# Stepwise replacements in a nanobody directed at DNA polymerase III subunit beta

The target was DNA polymerase III subunit beta from Clostridium botulinum.

Target sequence: MKFIISRKDLLNRLNGISEAITNSSSEALLKDIVIVAGYNTLYLMGKYLDFKITLQTNCEVLEVGTILVESEIFKNIIEDIDDDYITVKSFDHNCINISSINSNLNIFTKNITTYL

Starting nanobody, numbered sequentially along the chain: QVQLVESGGGLVQPGGSLRLSCAASGIIYRIKSAGWYRQAPGKQRELVARSISEKLLTYADSVKGRFTISRDNDKSTVYLQMNSLKPEDTAVYYCNIKQRPSGSYDGYSSWGQGTQVTVSS

Backbone model:
Amino acid sequence: MKFIISRKDLLNRLNGISEAITNSSSEALLKDIVIVAGYNTLYLMGKYLDFKITLQTNCEVLEVGTILVESEIFKNIIEDIDDDYITVKSFDHNCINISSINSNLNIFTKNITTYL
Amino acid sequence: QVQLVESGGGLVQPGGSLRLSCAASGIIYRIKSAGWYRQAPGKQRELVARSISEKLLTYADSVKGRFTISRDNDKSTVYLQMNSLKPEDTAVYYCNIKQRPSGSYDGYSSWGQGTQVTVSS
């Protein structure tokens, strides 16, 4: 999986998912996000119990694919980047690289088969 | 207005240690992220260490294992423990603090005025 996305667009979708999950009940907490890179489109899904939300945004997709990441870790990294565009690339089956002009960081992904 | 005051710089021999402090006043929200940067004469400012969250820390390769970033959110203070100092570490060190309300993608970023660290024999 590899895509290039506007930081503002990505944060807008991450915040939208987080807000929808936390508004579904007083105990709701977004733990994980599924990210699907399709044809020029990124799909982001979060859930809590039976409540599920999927948002989408356009971006440049260089390689299609699917990852599962811890939402708080991923959101914190994107929030801390100062650059307008972010590249996300998967490697080693369980890692992603998150990079921009002034940032470069690797994090672990989760096994998506355990999420389903 | 957020004001940042760095302290703890000075002159130290190679192999010595210093602890930098960055005290913030006027913080409306908790510290979201913080970092230490340095600039040597004639060079670009570079990242030294950054606390992206309380648990997510990153370091420049040149300082890994020697420097430790930490924070005390109750005191609105960020620290850099610098051990095994080398002449190459000589620079002005700057603190950066971001405070950000939950759900905002735009944060409030503040920079300190800098503190000189000089490592010479």
């Amino acid at each position: 999986m590899k895509f290039i996305i506007s930081r503002k667009d990505l944060l807008n979708r991450l915040n939208g998912i987080s807000e929808a999950i936390t508004n579904s009940s007083s105990e709701a907490l977004l733990k994980d996000i599924v990210i699907v890179a399709g044809y020029n489109t990124l799909y982001l899904m979060g859930k809590y119990l039976d409540f599920k939300i999927t948002l989408q945004t356009n971006c440049e997709v260089l390689e299609v694919g699917t990852i599962l990441v811890e939402s708080e870790i991923f959101k914190n990294i994107i929030e801390d980047i100062d650059d307008d565009y972010i590249t996300v690339k998967s490697f080693d089956h369980n890692c992603i690289n998150i990079s921009s002009i002034n940032s470069n960081l690797n994090i672990f992904t989760k096994n998506i088969t355990t999420y389903l | 207005q957020v004001q940042l005051v760095e302290s703890g710089g000075g002159l130290v021999q190679p192999g010595g240690s210093l602890r930098l402090s960055c005290a913030a006043s006027g913080i409306i929200y908790r510290i979201k992220s913080a970092g230490w940067y340095r600039q040597a004469p004639g060079k670009q400012r570079e990242l030294v260490a950054r606390s992206i969250s309380e648990k997510l820390l990153t370091y420049a390769d040149s300082v890994k294992g020697r420097f430790t970033i930490s924070r005390d959110n109750d005191k609105s203070t960020v620290y850099l423990q610098m051990n095994s100092l080398k002449p190459e570490d000589t620079a002005v060190y700057y603190c950066n603090i971001k405070q950000r309300p939950s759900g905002s993608y735009d944060g409030y970023s503040s920079w300190g005025q800098g503190t000189q660290v000089t490592v010479s024999s």

All structures and changes in binding reported here were computed, and none was measured.

## 1. S33G and S53R

As a result of S33G and S53R, predicted affinity fell sharply. Ser33 in the binder's CDR1 had hydrogen-bonded to target Asp80, while Ser53 in CDR2 only grazed target Asn76. Glycine has no hydroxyl to supply that bond, and arginine needs much more room than serine. Either may have mattered, but the variant could not be placed reliably, and the starting design remained the incumbent.

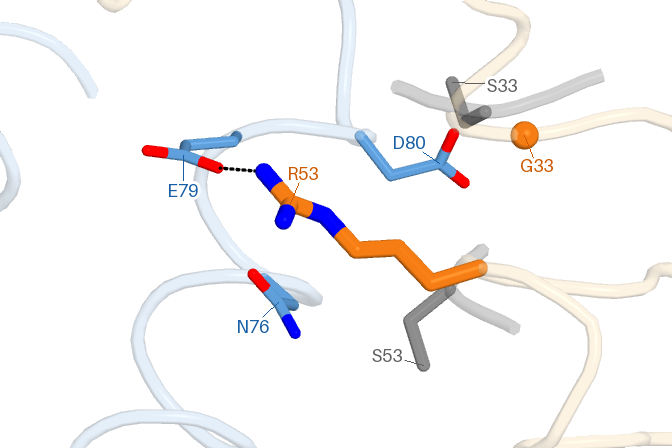
S33G and S53R near target Asn76, Glu79 and Asp80, with old side chains gray, new ones orange and target residues blue. The close-ups each come from a single predicted structure, whose polar contacts are dashed; the text goes by what most predictions agree on, which may be fewer bonds.

## 2. I52H and D106E

Modelling placed I52H with D106E far below the incumbent. The binder's Ile52 (CDR2) had rested against target Asn76 and Asp80, and its Asp106 (CDR3) lay just within reach of target Lys8. No dependable complex emerged. A polar ring may have fitted poorly in place of isoleucine, although the longer acid at 106 could not be excluded as the cause.

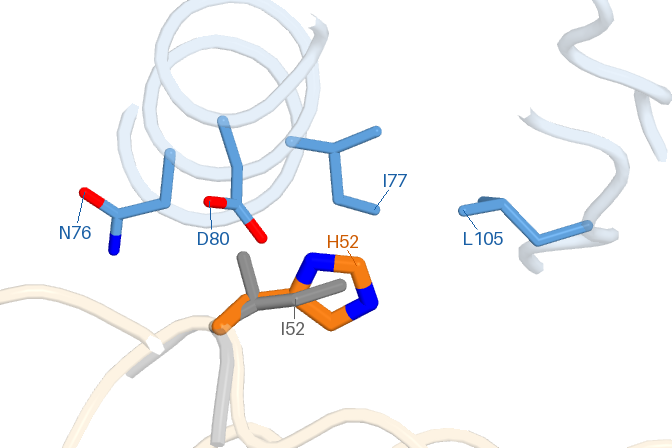
I52H with target Asn76, Ile77, Asp80 and Leu105.

## 3. S104T and Y105W

The computed effect of S104T and Y105W on binding was about neutral. In the binder's CDR3, Tyr105 had lain against target Lys8 and Leu11, with a backbone hydrogen bond to target Arg7. Tryptophan instead covered Leu11 and Asn15 on the same helix, while position 104 made no lasting contact as either residue. Binder Arg100 also gained a salt bridge to target Glu79. These changes may have offset one another, and the incumbent was kept.

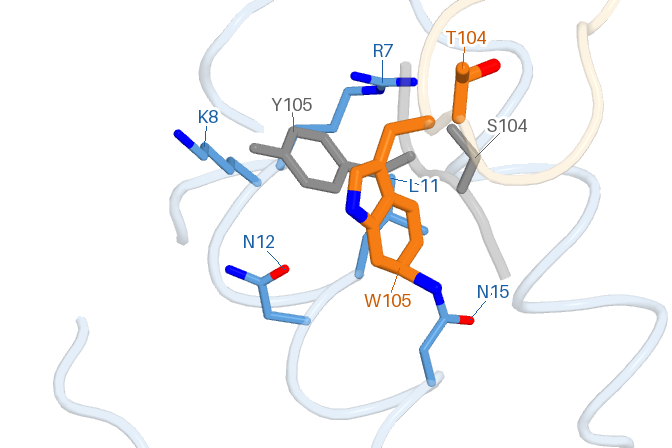
S104T and Y105W with target Arg7, Lys8, Leu11, Asn12 and Asn15.

## 4. S53Y and R100K

When S53Y with R100K was compared with the incumbent, predicted binding strongly favored the incumbent. Arg100 in the binder's CDR3 had hydrogen-bonded to the backbone of target Glu79, despite lying near the like charge of target Arg7. Lysine kept the charge but offered fewer hydrogen-bonding options, and tyrosine added bulk where binder Ser53 had skimmed target Asn76. The variant's placement was too uncertain to separate these possibilities.

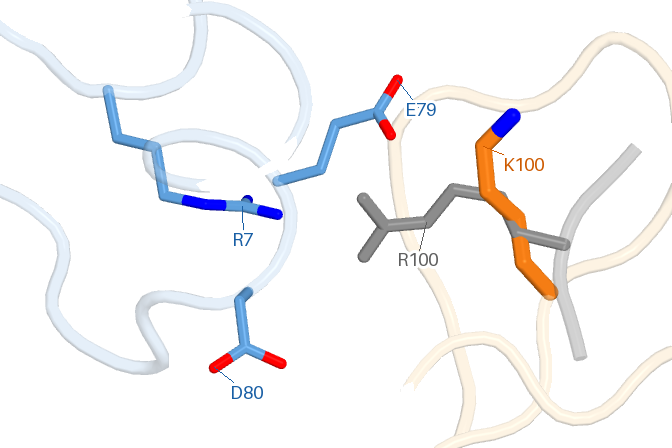
R100K with target Arg7, Glu79 and Asp80.

## 5. Y105V and G107L

Following Y105V and G107L, predicted affinity increased, and the variant became the incumbent. Binder Val105 gave up the tyrosine's contacts and only brushed target Leu11 and Asn15. However, binder Leu107 settled against target Glu79, where glycine had made no stable contact, and binder Arg100 formed a salt bridge with the same glutamate. That bridge had appeared without net benefit in step 3, so leucine packing along the glutamate's side was a plausible contributor, though neither replacement was tested alone.

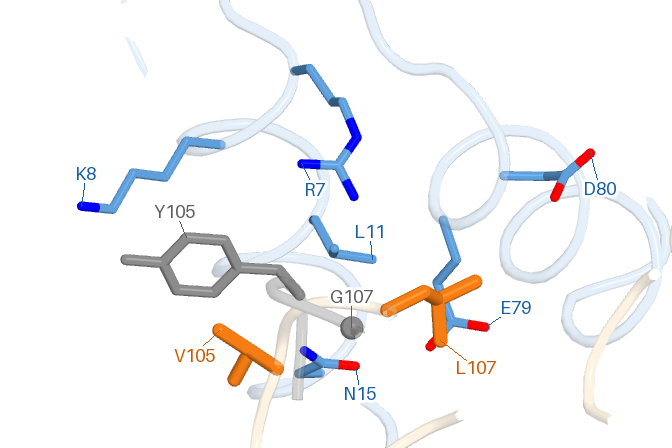
Y105V and G107L with target Arg7, Lys8, Leu11, Asn15, Glu79 and Asp80.

## 6. R30E and E54V

The calculations put R30E with E54V about level with the incumbent, which was retained. Neither binder position, 30 in CDR1 or 54 in CDR2, engaged the target consistently before or after, which may explain why reversing one charge and removing another was tolerated. Elsewhere, binder Arg50 gained packing against target Asp80 and binder Asp106 paired with target Lys8, without a clear predicted benefit.

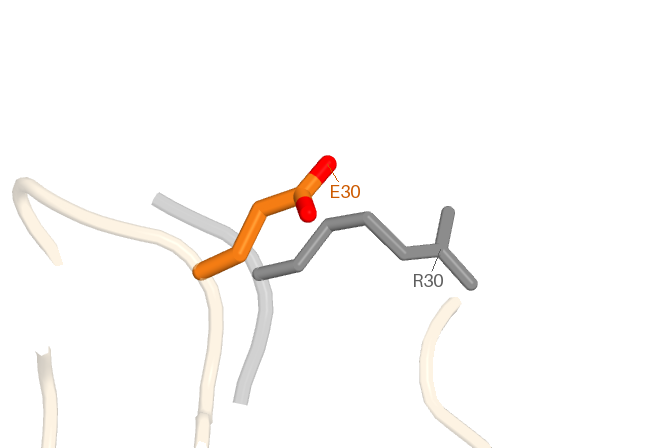
R30E, with no target residue close enough to be drawn.

## 7. S33T and I52V

The effect of S33T and I52V on modelled binding was strongly unfavorable. Binder Thr33 preserved the hydrogen bond to target Asp80 and added packing against it. Binder Ile52 had by now spanned target Asn76, Ile77 and Asp80, whereas the shorter valine reached only the first two. These small contact changes did not readily explain so large a loss, but they suggested that the fit around Asp80 was sensitive to single methyl groups.

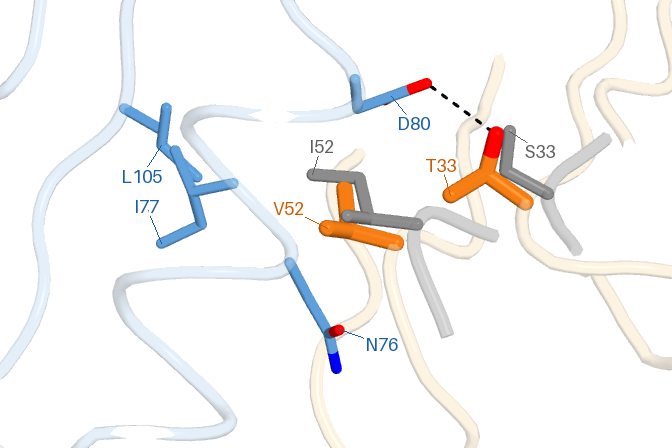
S33T and I52V with target Asn76, Ile77, Asp80 and Leu105.

## 8. K32L and K98R

Between the K32L, K98R variant and the incumbent, the predicted advantage lay heavily with the incumbent. Lys32 in the binder's CDR1 had hydrogen-bonded to target Asn76 and paired with target Glu79. Lys98 in its CDR3 had bridged target Asp80 and Asp82 and bonded to the Asp80 backbone. Leucine could supply neither polar interaction, and arginine may have been too broad for the lysine's site. No convincing binding arrangement was found.

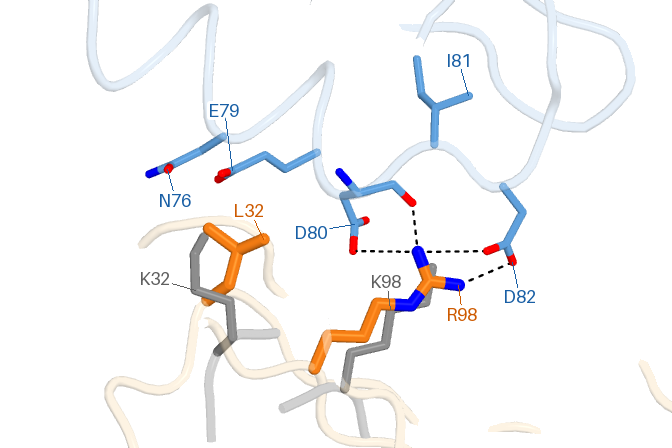
K32L and K98R with target Asn76, Glu79, Asp80, Ile81 and Asp82.

## 9. R50N and V105Q

As a result of R50N and V105Q, computed affinity dropped steeply. The salt bridge from Arg50 in the binder's CDR2 to target Asp80 gave way to a hydrogen bond from neutral asparagine, and the binder shifted on the target. Binder Gln105, like valine, made only glancing contact with target Leu11 and Asn15. Loss of the charge pair was therefore the likelier explanation.

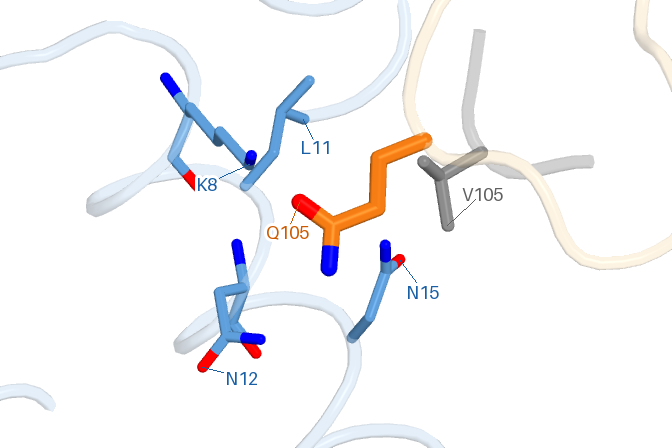
V105Q with target Lys8, Leu11, Asn12 and Asn15.

## 10. S53R and R100T

Modelling ranked S53R with R100T far beneath the incumbent. Threonine, short and uncharged, could not reproduce the salt bridge from binder Arg100 to target Glu79, and arginine again replaced the small binder Ser53 beside target Asn76. The complex could not be modelled with confidence. This had now happened with every enlargement of position 53, though always alongside a change to another contacting residue.

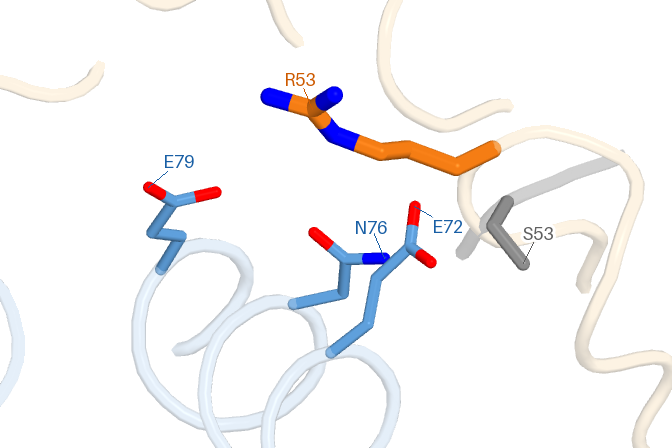
S53R with target Glu72, Asn76 and Glu79.

## 11. P101D and Y108K

The predicted effect of P101D and Y108K was favorable for binding, and the variant became the incumbent. Neither of these binder CDR3 positions held a persistent target contact before or after. Between them, however, binder Val105 gained packing against target Lys8, and binder Asp106 formed a salt bridge with that lysine. The replacements may have acted indirectly, by changing the loop's preferred shape. The bridge alone was an incomplete explanation, since it had also appeared in step 6.

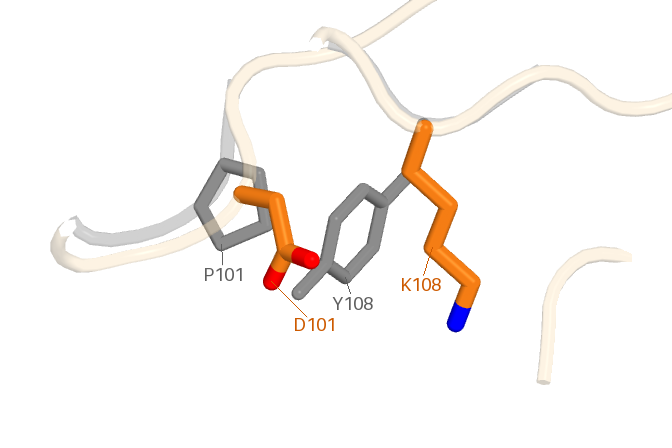
P101D and Y108K, with no target residue close enough to be drawn.

## 12. V105F and L107V

Set against V105F with L107V, the incumbent held a large advantage in predicted binding. Its Val105 lay against target Lys8 and Leu11, with a backbone hydrogen bond to target Arg7, whereas phenylalanine only grazed target Asn15. Shortening binder Leu107 to valine left little contact with target Glu79, and the bridge from binder Asp106 to target Lys8 disappeared. The loop thus seemed to loosen from both helices.

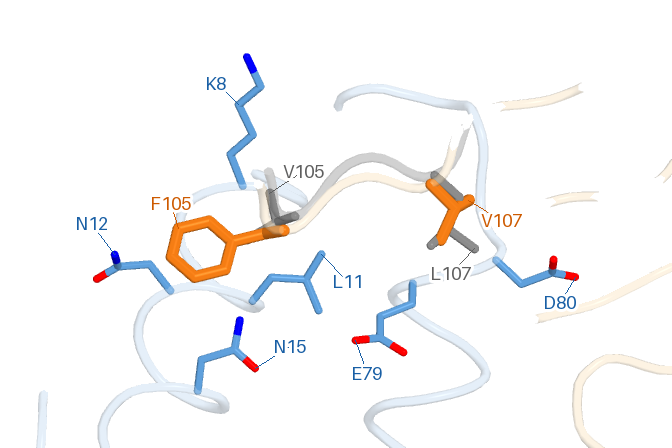
V105F and L107V with target Lys8, Leu11, Asn12, Asn15, Glu79 and Asp80.

## 13. R50N and T58Y

With R50N and T58Y, expected affinity decreased greatly. Binder position 50 again lost the positive charge that had paired with target Asp80, and a large ring replaced binder Thr58 (CDR2), which had only skirted Leu105 on a target strand. The variant's position on the target remained unresolved. The recurrence of a large loss with R50N pointed to the arginine, without clearing the tyrosine.

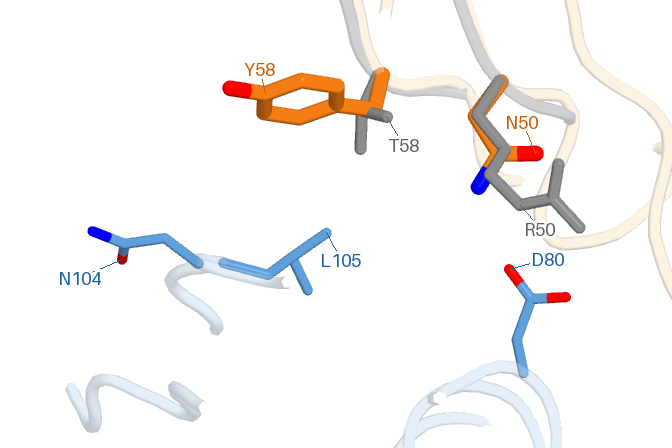
R50N and T58Y, with the variant laid onto the earlier design's pose, near target Asp80, Asn104 and Leu105.

## 14. R100N and L107K

The calculations placed R100N with L107K far below the incumbent. Both original binder residues had engaged target Glu79, Arg100 through charge and Leu107 through packing. Asn100 made no sustained contact, and Lys107 scarcely reached the glutamate. Moving the positive charge along the loop did not restore the salt bridge, suggesting that its placement mattered.

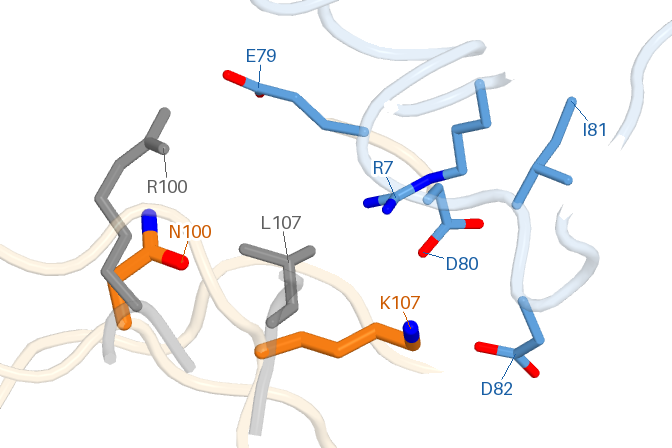
R100N and L107K with target Arg7, Glu79, Asp80, Ile81 and Asp82.

## 15. R100P and V105A

The effect of R100P and V105A on computed binding was unfavorable, though less so than in step 14. Binder Pro100 lost the salt bridge to target Glu79 and formed nothing stable in its place. Binder Ala105 still rested on target Leu11 but lacked valine's contacts with target Arg7 and Lys8. Retaining binder Leu107 may have softened the loss.

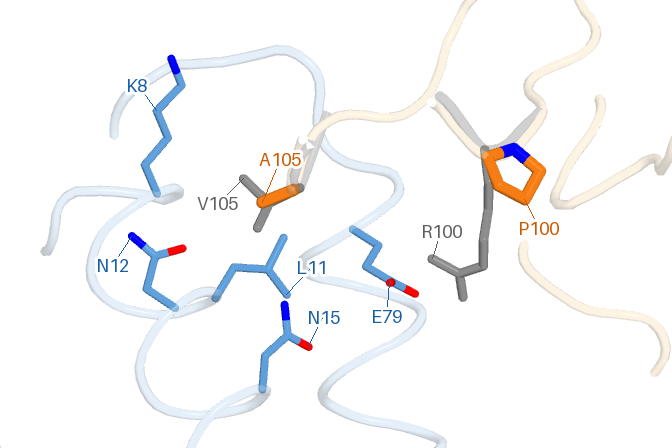
R100P and V105A with target Lys8, Leu11, Asn12, Asn15 and Glu79.

## 16. K32N and K98F

Comparing K32N plus K98F with the incumbent gave the incumbent a wide predicted lead. The replacements removed both binder lysines that had paired with target Glu79, Asp80 and Asp82. Asparagine was shorter and neutral, and phenylalanine offered a nonpolar ring to an acidic surface. No reliable complex was obtained, consistent with a need for at least one of these lysines.

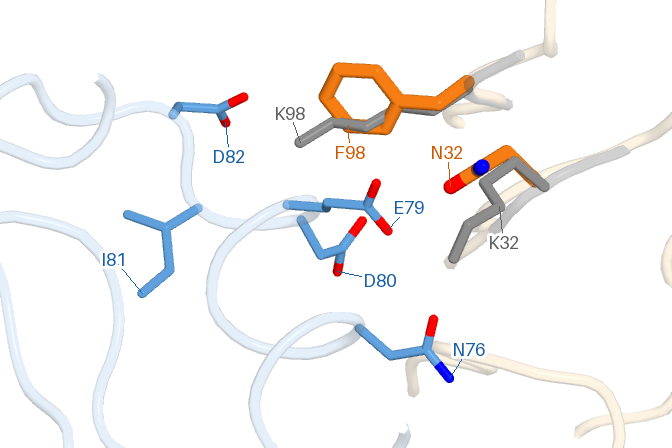
K32N and K98F, with the variant laid onto the earlier design's pose, near target Asn76, Glu79, Asp80, Ile81 and Asp82.

## 17. V105Y and L107R

As a result of V105Y and L107R, predicted affinity fell sharply. The restored binder Tyr105 did not recover its original contacts with target Arg7, Lys8 and Leu11, and only brushed target Glu79. Binder Arg107 failed to replace leucine's packing against that glutamate, despite its complementary charge. The salt bridges of binder Arg100 and Asp106 were also lost. Since tyrosine had fitted in the starting design, its suitability probably depended on the surrounding loop.

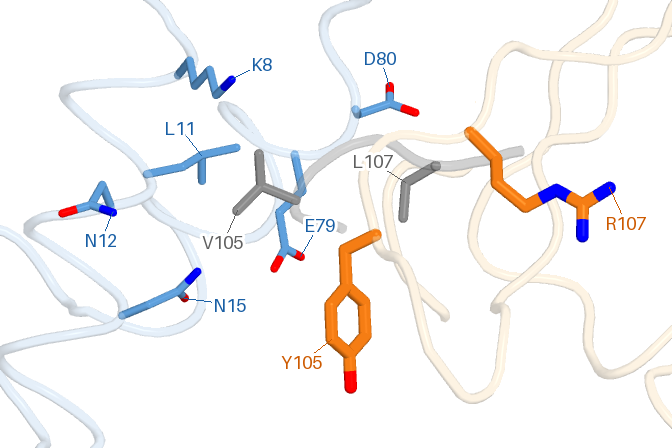
V105Y and L107R with target Lys8, Leu11, Asn12, Asn15, Glu79 and Asp80.

## 18. K32A and L56R

Modelling put K32A with L56R far behind the incumbent. Binder Ala32 lost the lysine's bonds to target Asn76 and Glu79. In the binder's CDR2, Leu56 had made a hydrophobic contact with target Ile77, whereas arginine hydrogen-bonded to the backbone of target Asn106. That new bond apparently did not compensate for the lost charge pair and nonpolar packing.

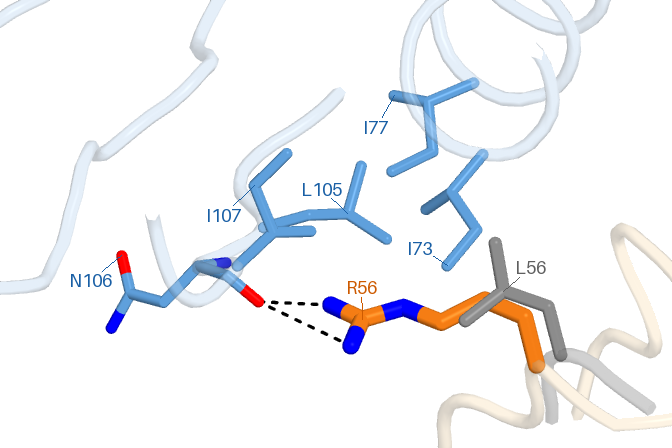
L56R with target Ile73, Ile77, Leu105, Asn106 and Ile107.

## 19. The resulting design and the target's preferences

The best design was the step 11 variant, carrying P101D, Y105V, G107L and Y108K. Its interface was modelled with confidence, and its predicted binding was far better than that of the starting nanobody.

Final sequence: QVQLVESGGGLVQPGGSLRLSCAASGIIYRIKSAGWYRQAPGKQRELVARSISEKLLTYADSVKGRFTISRDNDKSTVYLQMNSLKPEDTAVYYCNIKQRDSGSVDLKSSWGQGTQVTVSS

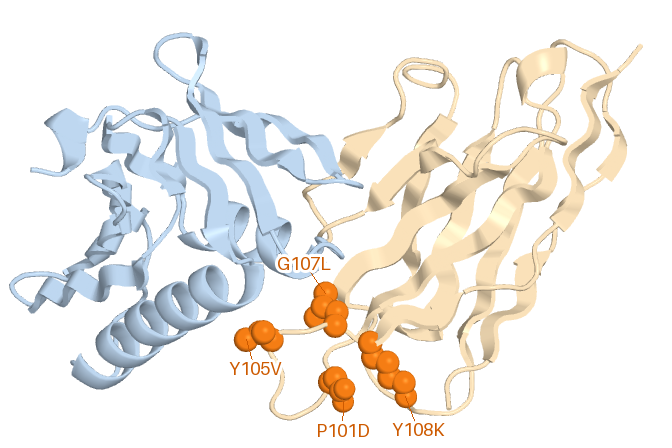
The whole final complex, with the target pale blue, the binder pale orange and side chains differing from the start shown as orange spheres.

The predictions favored long, positively charged binder side chains around the target's acidic patch: Lys32 and Arg100 at Glu79, Arg50 at Asp80, and Lys98 at Asp80 and Asp82. A small hydroxyl from binder Ser33 completed the bonding to Asp80. Aliphatic residues supplied the packing, with binder Ile52 across target Asn76, Ile77 and Asp80, binder Leu56 on target Ile77, and binder Leu107 on target Glu79. At the target's other helix, the favored arrangement set binder Val105 against Lys8 and Leu11, and the acidic binder Asp106 between the charges of Arg7 and Lys8.

Because replacements came in pairs, individual preferences remained inferences. The predictions argued against neutralizing the basic contacts, enlarging binder position 53, or making position 107 shorter or positively charged. Even conservative exchanges at binder positions 33, 52, 98 and 100 accompanied large predicted losses. They favored keeping that core intact and varying the nearby CDR3 residues that might position it.